# Changing a minibinder against a bacterial GNAT family N-acetyltransferase

The starting design is an 83-residue helical minibinder that sets its third and fourth helices against the strands and loops of a bacterial GNAT family N-acetyltransferase. Every structure and binding effect described here is computed, not measured.

Target sequence: MLENESIKLLETKIENLTEIIEIEKKYSQFIGQYDITRHREVLTNKDEKHVSIFNKSNNILIGYVILAGLLNKDHVIEFRRIALLKRGLGYGSMAIKLIKAFCFKHYKAKKIWLDVFTDNEKAIILYKREGFVKENEIKAPHEGARSVYIMSITK

Starting binder sequence: MNYDVSGLTDEEVEALAAADGSGDLTIVFKAIAQQLAERLEARGRKPTDEDKALIDEAYENMKGADDATKIMLARRALRRIRA

Structure prediction before any mutation:
Amino acid sequence: MLENESIKLLETKIENLTEIIEIEKKYSQFIGQYDITRHREVLTNKDEKHVSIFNKSNNILIGYVILAGLLNKDHVIEFRRIALLKRGLGYGSMAIKLIKAFCFKHYKAKKIWLDVFTDNEKAIILYKREGFVKENEIKAPHEGARSVYIMSITK
Amino acid sequence: MNYDVSGLTDEEVEALAAADGSGDLTIVFKAIAQQLAERLEARGRKPTDEDKALIDEAYENMKGADDATKIMLARRALRRIRA
């Protein structure tokens, strides 16, 4: 279990998935949508990790993270998704700090990378604050004619 | 495309990616695309026009990128196709 004074991170259980899908729908303009079957696959796939974020004081589910590439031989892990029910309370920064420490210490990651739409200014600010740097800007015409930053942080 | 990726290991893919200094990642990219095609065929699926367009998009975005970024872009493209 990963935690700080405000939040705790646990492996996602199947009973969490209904609420996770509802949280995911609120971010549909910025993140992909996984159906229940795909979310269930993440729970059992050795290359992926599904993490639930809970408020420590009331045990309410407030978000989730998906990691991928855990079996990559180059130790480069994808920070695939983060979604939070409540924003503006610092939970994103807290979760990213805990996940970074987990990836570098437990999974022996050398690098964590992510993609983010260039118009998602709040997420970009958050990722930069947490030490991610832009690696590239790419075109993604099949994702609504938008551009995407590839960002990473190295141990 | 007449690629055979059945024998490629992660180590071979990593070695090919590490050898690229000038854009020779075309071989690595083709090997990854062939590996995807083989996985889809095993499931009774063929690459769609959308899958091919995503692969072509990734290839164009790799131009000018360093080797580590090219690998991340390839993984990003494969993420989309695997869904």

Helix 4 supplies most of the interface. Binder M72, L73 and R76 cover a hydrophobic patch formed by target W113, I138 and I150. Binder arginines also make salt bridges: R75 with target D74, R76 with target D115 and E143, and R79 with target E78 and D115. From helix 3, A53, E57 and N61 follow the target stretch from I138 to H142.

Each variant is built on the best design so far, the incumbent, and compared with it.

## E57→Q + M72→Q + R79→Q

After E57→Q + M72→Q + R79→Q, the predicted affinity for the target is much lower. The variant has no reliable placement, so any explanation rests on the old contacts. Glutamine is more polar than M72, which lies against target W113 and I150, and lacks the charge behind R79's salt bridges. Either loss could matter. The starting design remains the incumbent.

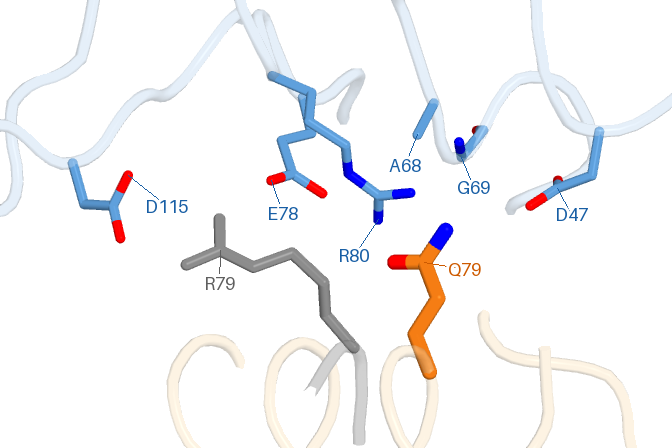
R79→Q, overlaid on the earlier pose near target E78, R80 and D115, with the old side chain gray, the new one orange and target residues blue. Here and below, any dashes link polar atoms that lie close in one sampled model; the text counts only contacts that most of the models share.

## E57→D + R75→Q

Swapping in E57→D + R75→Q is expected to give a weaker binder. Aspartate shortens the side chain that reaches target A140 and P141, while glutamine cannot keep the salt bridge to target D74. Both are plausible costs, though the new geometry is uncertain. Neither change is kept.

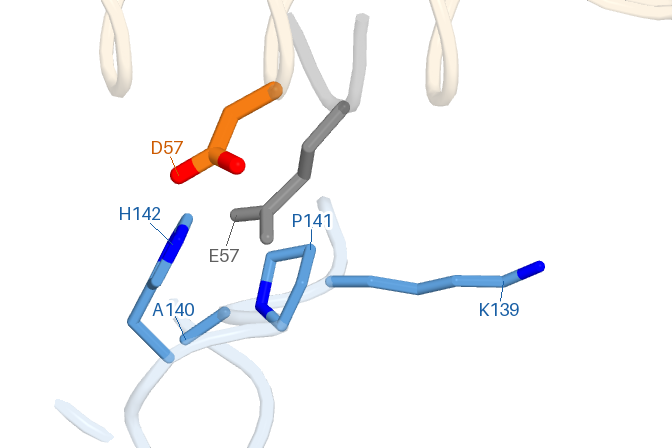
E57→D beside target K139, A140, P141 and H142.

## E14→M + A65→V + R75→S

The modelled interaction of the E14→M + A65→V + R75→S variant loses strength against the incumbent. Binder E14, in helix 1, and A65, in a loop, only graze the target, whereas R75 meets target N72 and pairs with D74. With no dependable pose to inspect, the lost arginine is just the likeliest cause. The incumbent stands.

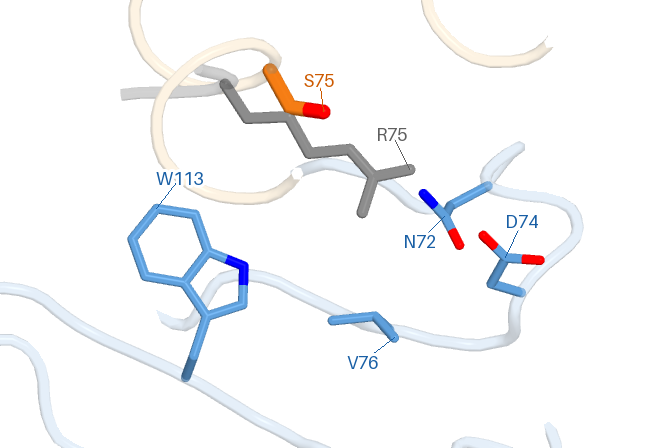
R75→S near target N72, D74, V76 and W113.

## A18→S + L73→I

Consider A18→S + L73→I. Relative to the incumbent, the predicted affinity is raised. Position 18, in helix 1, has no lasting target contact before or after. I73 keeps leucine's contact with target I138 but gives up I150, while binder R76 gains target V148 and binder R80 settles against target E143. The differently branched side chain may help seat helix 4, but its effect is not isolated. Both changes carry forward.

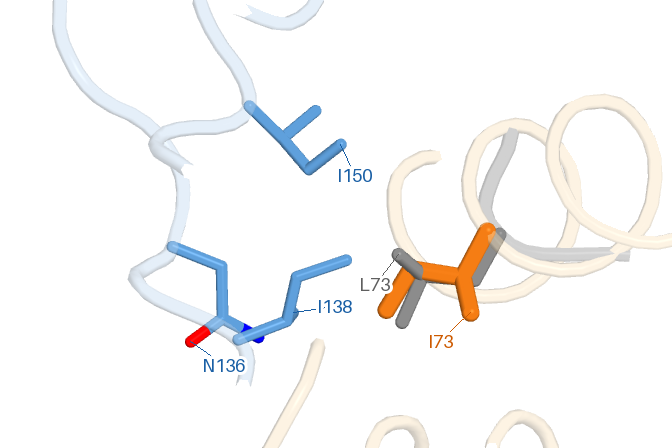
L73→I among target N136, I138 and I150.

## N61→Y + A65→R + A68→P

After N61→Y + A65→R + A68→P, the computed affinity is far lower, and no clear binding mode emerges. Binder N61 touches target I138 and hydrogen-bonds to the backbone of K139, an arrangement that bulky tyrosine may not reproduce. Proline could also disturb the start of helix 4. The changes are dropped.

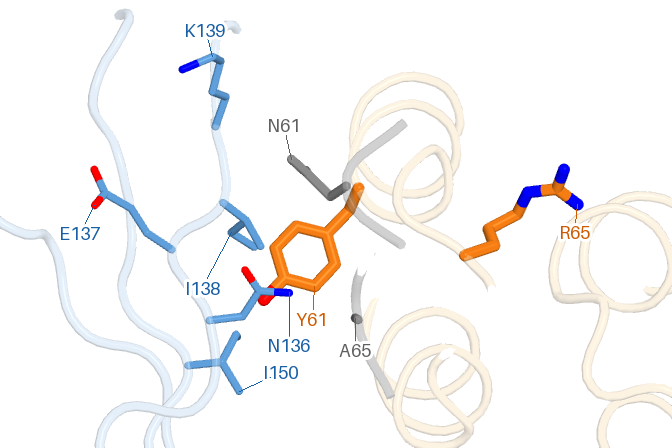
N61→Y + A65→R, overlaid on the earlier pose near target N136, I138 and K139.

## N61→K + M72→R

Swapping in N61→K + M72→R is predicted to leave a much weaker binder. Its placement is unresolved, but lysine may forfeit N61's hydrogen bond, and arginine brings a charge to where methionine covers target W113 and I150. Burying a charge is generally costly because it must shed its surrounding water. The incumbent is unchanged.

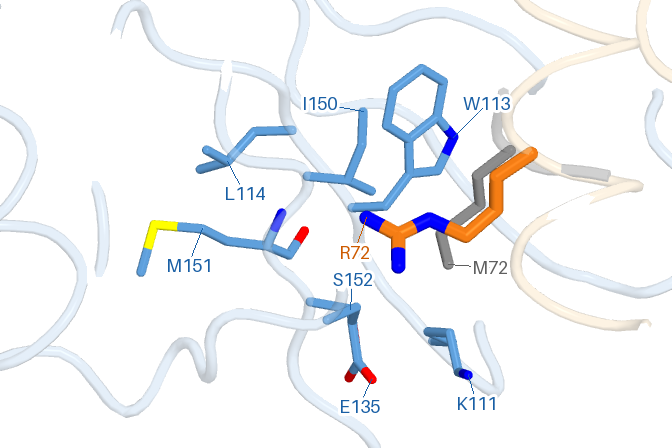
M72→R, overlaid on the earlier pose near target K111, W113, E135 and I150.

## D10→H + R76→M + R79→N + R80→A

The interaction made by the D10→H + R76→M + R79→N + R80→A variant is predicted to lose strength. Binder H10 has no stable target contact. M76 still covers target W113 and I138 and adds P141 and I150, while N79 hydrogen-bonds to the target's R80. However, the arginines' salt bridges to target E78, D115 and E143 disappear, and the new packing apparently fails to compensate. The variant is set aside.

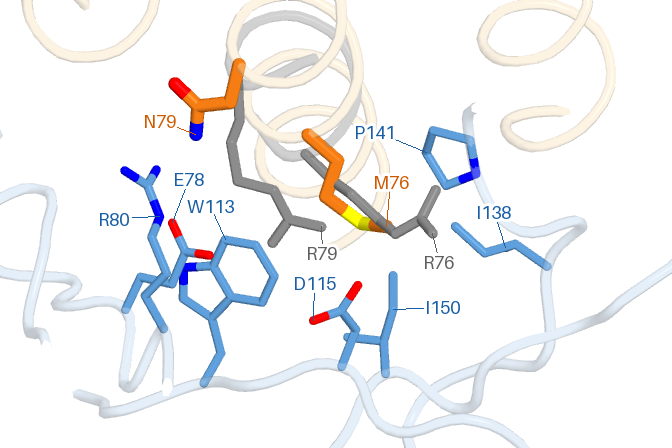
R76→M + R79→N facing target E78, R80, W113, D115 and I138.

## S6→D + G7→D + D67→I + I73→L

Consider S6→D + G7→D + D67→I + I73→L. Its computed affinity is lowered relative to the incumbent, and its pose is uncertain. Binder loop residues S6 and G7 make backbone hydrogen bonds with target K73, which replacing the flexible glycine could disrupt. D67 has no regular target partner but may stabilize the start of helix 4. The return to L73 cannot be judged separately, and nothing carries forward.

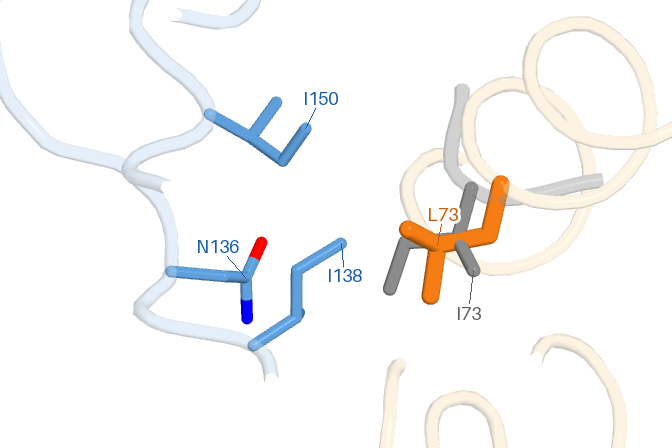
I73→L beside target N136, I138 and I150.

## M72→R + R80→Y

After M72→R + R80→Y, the expected affinity is lower. Arginine again replaces the methionine on the hydrophobic patch, and tyrosine removes binder R80's charge pairing with target E143. Either could contribute, and no trustworthy structure distinguishes them. The incumbent holds.

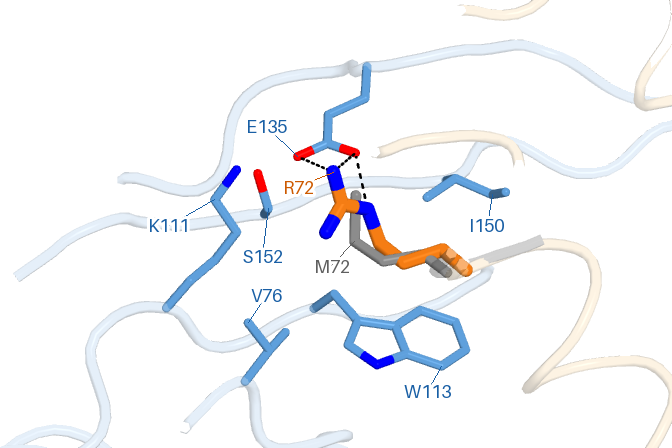
M72→R near target K111, W113, E135 and I150.

## E57→K + R76→K

Swapping in E57→K + R76→K is expected to weaken binding greatly, and the complex is poorly defined. Lysine at 57 would remove a possible repulsion from target E143, yet the pair brings no net benefit. At 76, lysine keeps the charge but lacks arginine's flat guanidinium group, which may better suit target W113 and D115. Neither change stays.

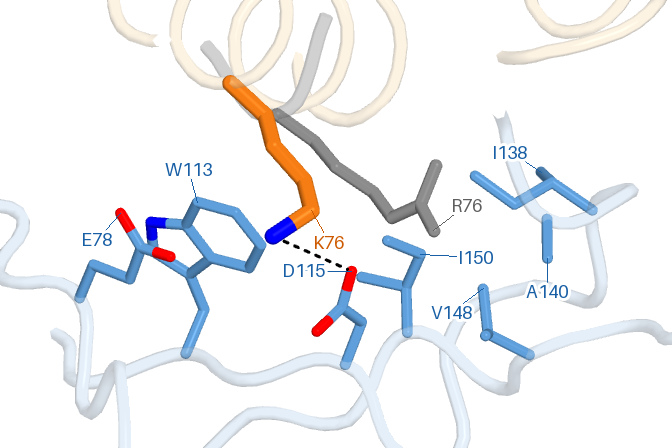
R76→K among target W113, D115, I138 and V148.

## N2→D + A68→D + R76→Y + L78→F

The modelled interaction of the N2→D + A68→D + R76→Y + L78→F variant gains strength over the incumbent. Y76 gives up arginine's salt bridges but still touches target W113, D115, I138 and V148, and adds I150. An aromatic ring plausibly suits this largely nonpolar surface. D68 rests against the oppositely charged target K111, which alanine only brushes. Binder positions 2 and 78 make no sustained target contact.

The pose also shifts: in helix 3, E50 meets target P141 and D51 hydrogen-bonds to target H142, while N61 leaves target I138. No single change can take the credit, and all four enter the incumbent.

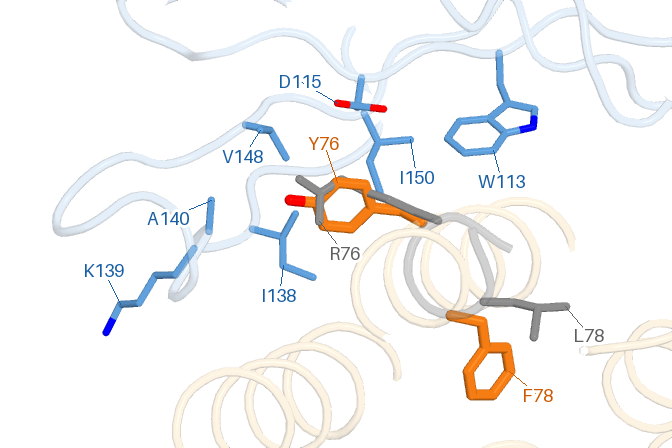
R76→Y + L78→F, with target W113, D115, I138, V148 and I150.

## D20→Y + I73→L

Consider D20→Y + I73→L. The predicted affinity rises above the incumbent's. Binder loop position 20 has no consistent target contact in either form. L73 keeps target N136 and trades I150 for I138, and binder T69 gains contact with target N136. Leucine may fit the shifted pose, which would make the preference at 73 depend on its surroundings. Both changes are kept.

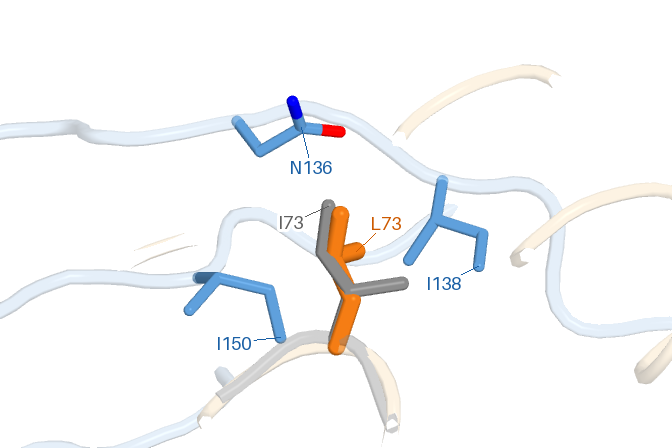
I73→L against target N136, I138 and I150.

## L54→E + R75→N

After L54→E + R75→N, the computed affinity is much lower, with no convincing placement. In the incumbent, L54 of helix 3 nestles against target I138, P141 and H142, where a carboxylate is probably unwelcome. Asparagine also lacks the reach and charge with which R75 engages target W113 and D74. Both changes are discarded.

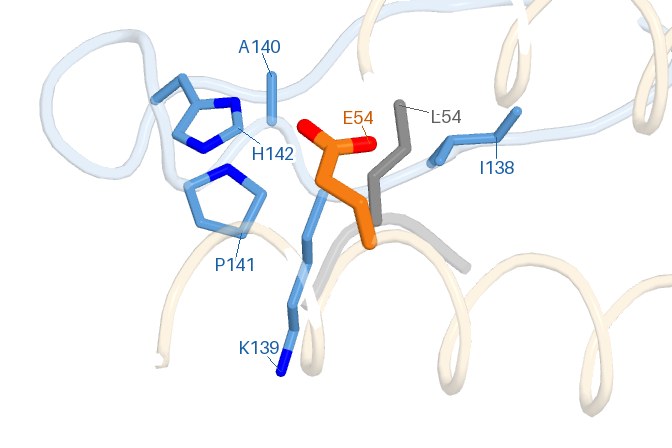
L54→E near target I138, P141 and H142.

## D68→A + M72→R

Swapping in D68→A + M72→R is predicted to make a far weaker binder. Alanine removes a salt bridge to target K111, while arginine puts positive charge near that same lysine, in methionine's seat by target W113 and I150. The costs may compound, though no firm pose confirms this. The incumbent remains.

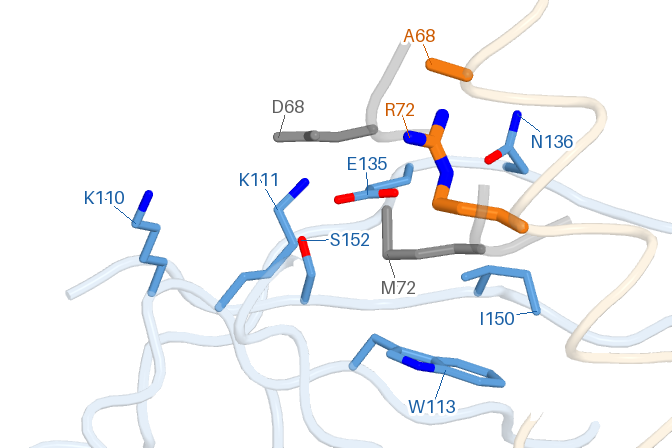
D68→A + M72→R near target K111, W113, E135 and I150.

## L54→A + D68→P + Y76→F

The modelled interaction of the L54→A + D68→P + Y76→F variant loses a great deal of strength, and its geometry is unsettled. Alanine offers target P141 and H142 less surface, proline cannot pair with target K111, and phenylalanine removes the hydroxyl from a side chain that touches target D115. Any of these may contribute, and none is retained.

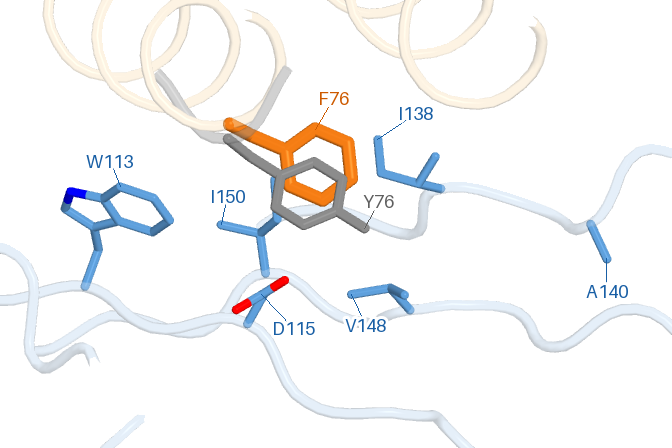
Y76→F among target W113, D115, I138, V148 and I150.

## E50→R + N61→D + L73→Y + R79→L

Consider E50→R + N61→D + L73→Y + R79→L. The expected affinity falls far below the incumbent's. Without a credible pose, only the old contacts offer clues. E50 lies along target P141 and H142, and N61 hydrogen-bonds to target N136 and the E137 backbone. Aspartate lacks asparagine's donor group, tyrosine may crowd target I138, and leucine cannot bridge to target E78 and D115. The incumbent stays.

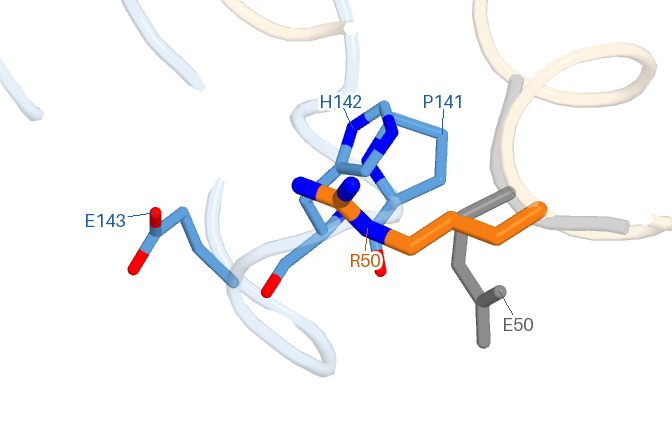
E50→R, overlaid on the earlier pose beside target P141, H142 and E143.

## R43→E + R45→K + P47→I

After R43→E + R45→K + P47→I, the predicted affinity is higher. These positions, in helix 2 and the following loop, have no persistent target contact before or after. Binder N61 regains target I138, but the contacts do not otherwise explain the gain. All three changes carry forward.

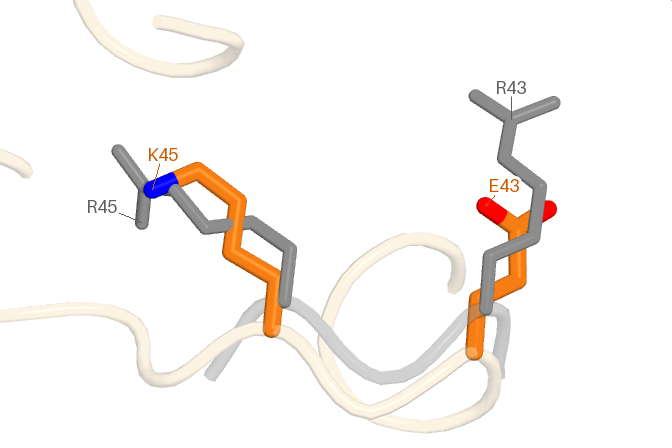
R43→E + R45→K, with no target residue near enough to draw.

## R75→K + Y76→R

Swapping in R75→K + Y76→R is expected to leave a much weaker binder. In a different pose, K75 only skims target D74, losing the salt bridge and the contacts with target N72 and W113. R76 pairs with target D115 but lacks tyrosine's contacts with target V148 and I150. That restored bridge seems insufficient to offset the losses, and the incumbent is retained.

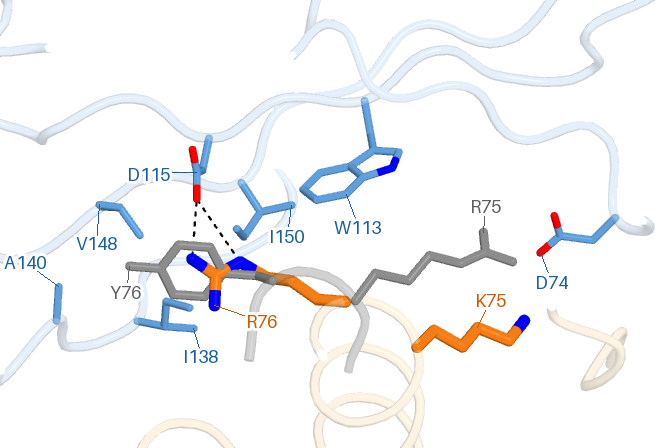
R75→K + Y76→R near target D74, W113, D115, V148 and I150.

## The final design

The best design is the incumbent formed by R43→E + R45→K + P47→I. It also carries N2→D + A18→S + D20→Y + A68→D + R76→Y + L78→F, with position 73 back at leucine. It is predicted to bind far better than the start, through a confidently modelled interface.

Final binder sequence: MDYDVSGLTDEEVEALASAYGSGDLTIVFKAIAQQLAERLEAEGKKITDEDKALIDEAYENMKGADDDTKIMLARYAFRRIRA

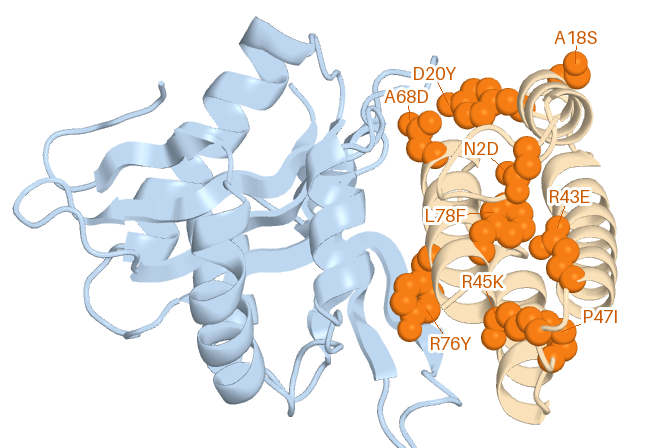
The final complex, with the target pale blue, the binder pale orange and side chains that differ from the start as orange spheres.

## What this target wants from a binder

Because the changes come in groups, each positional preference is an inference. The predictions favor a helix 4 that covers target W113, I138, V148 and I150 with methionine at 72, leucine or isoleucine at 73 depending on context, and tyrosine at 76. Around that center they favor complementary charges: binder R75 for target D74, R79 for target E78 and D115, binder R80 for target E143, and D68 beside target K111.

On helix 3, they favor leucine at 54 against target P141 and H142, supported by binder E50, D51 and E57, and asparagine at 61 to hydrogen-bond with the target strand at N136 and E137.

Predicted binding falls in every variant that puts glutamine or arginine at 72, replaces L54, E57 or N61, places proline at 68, or removes an arginine from 75, 79 or 80. Even lysine, which preserves the charge, appears at 75 or 76 only in variants predicted to bind far more weakly.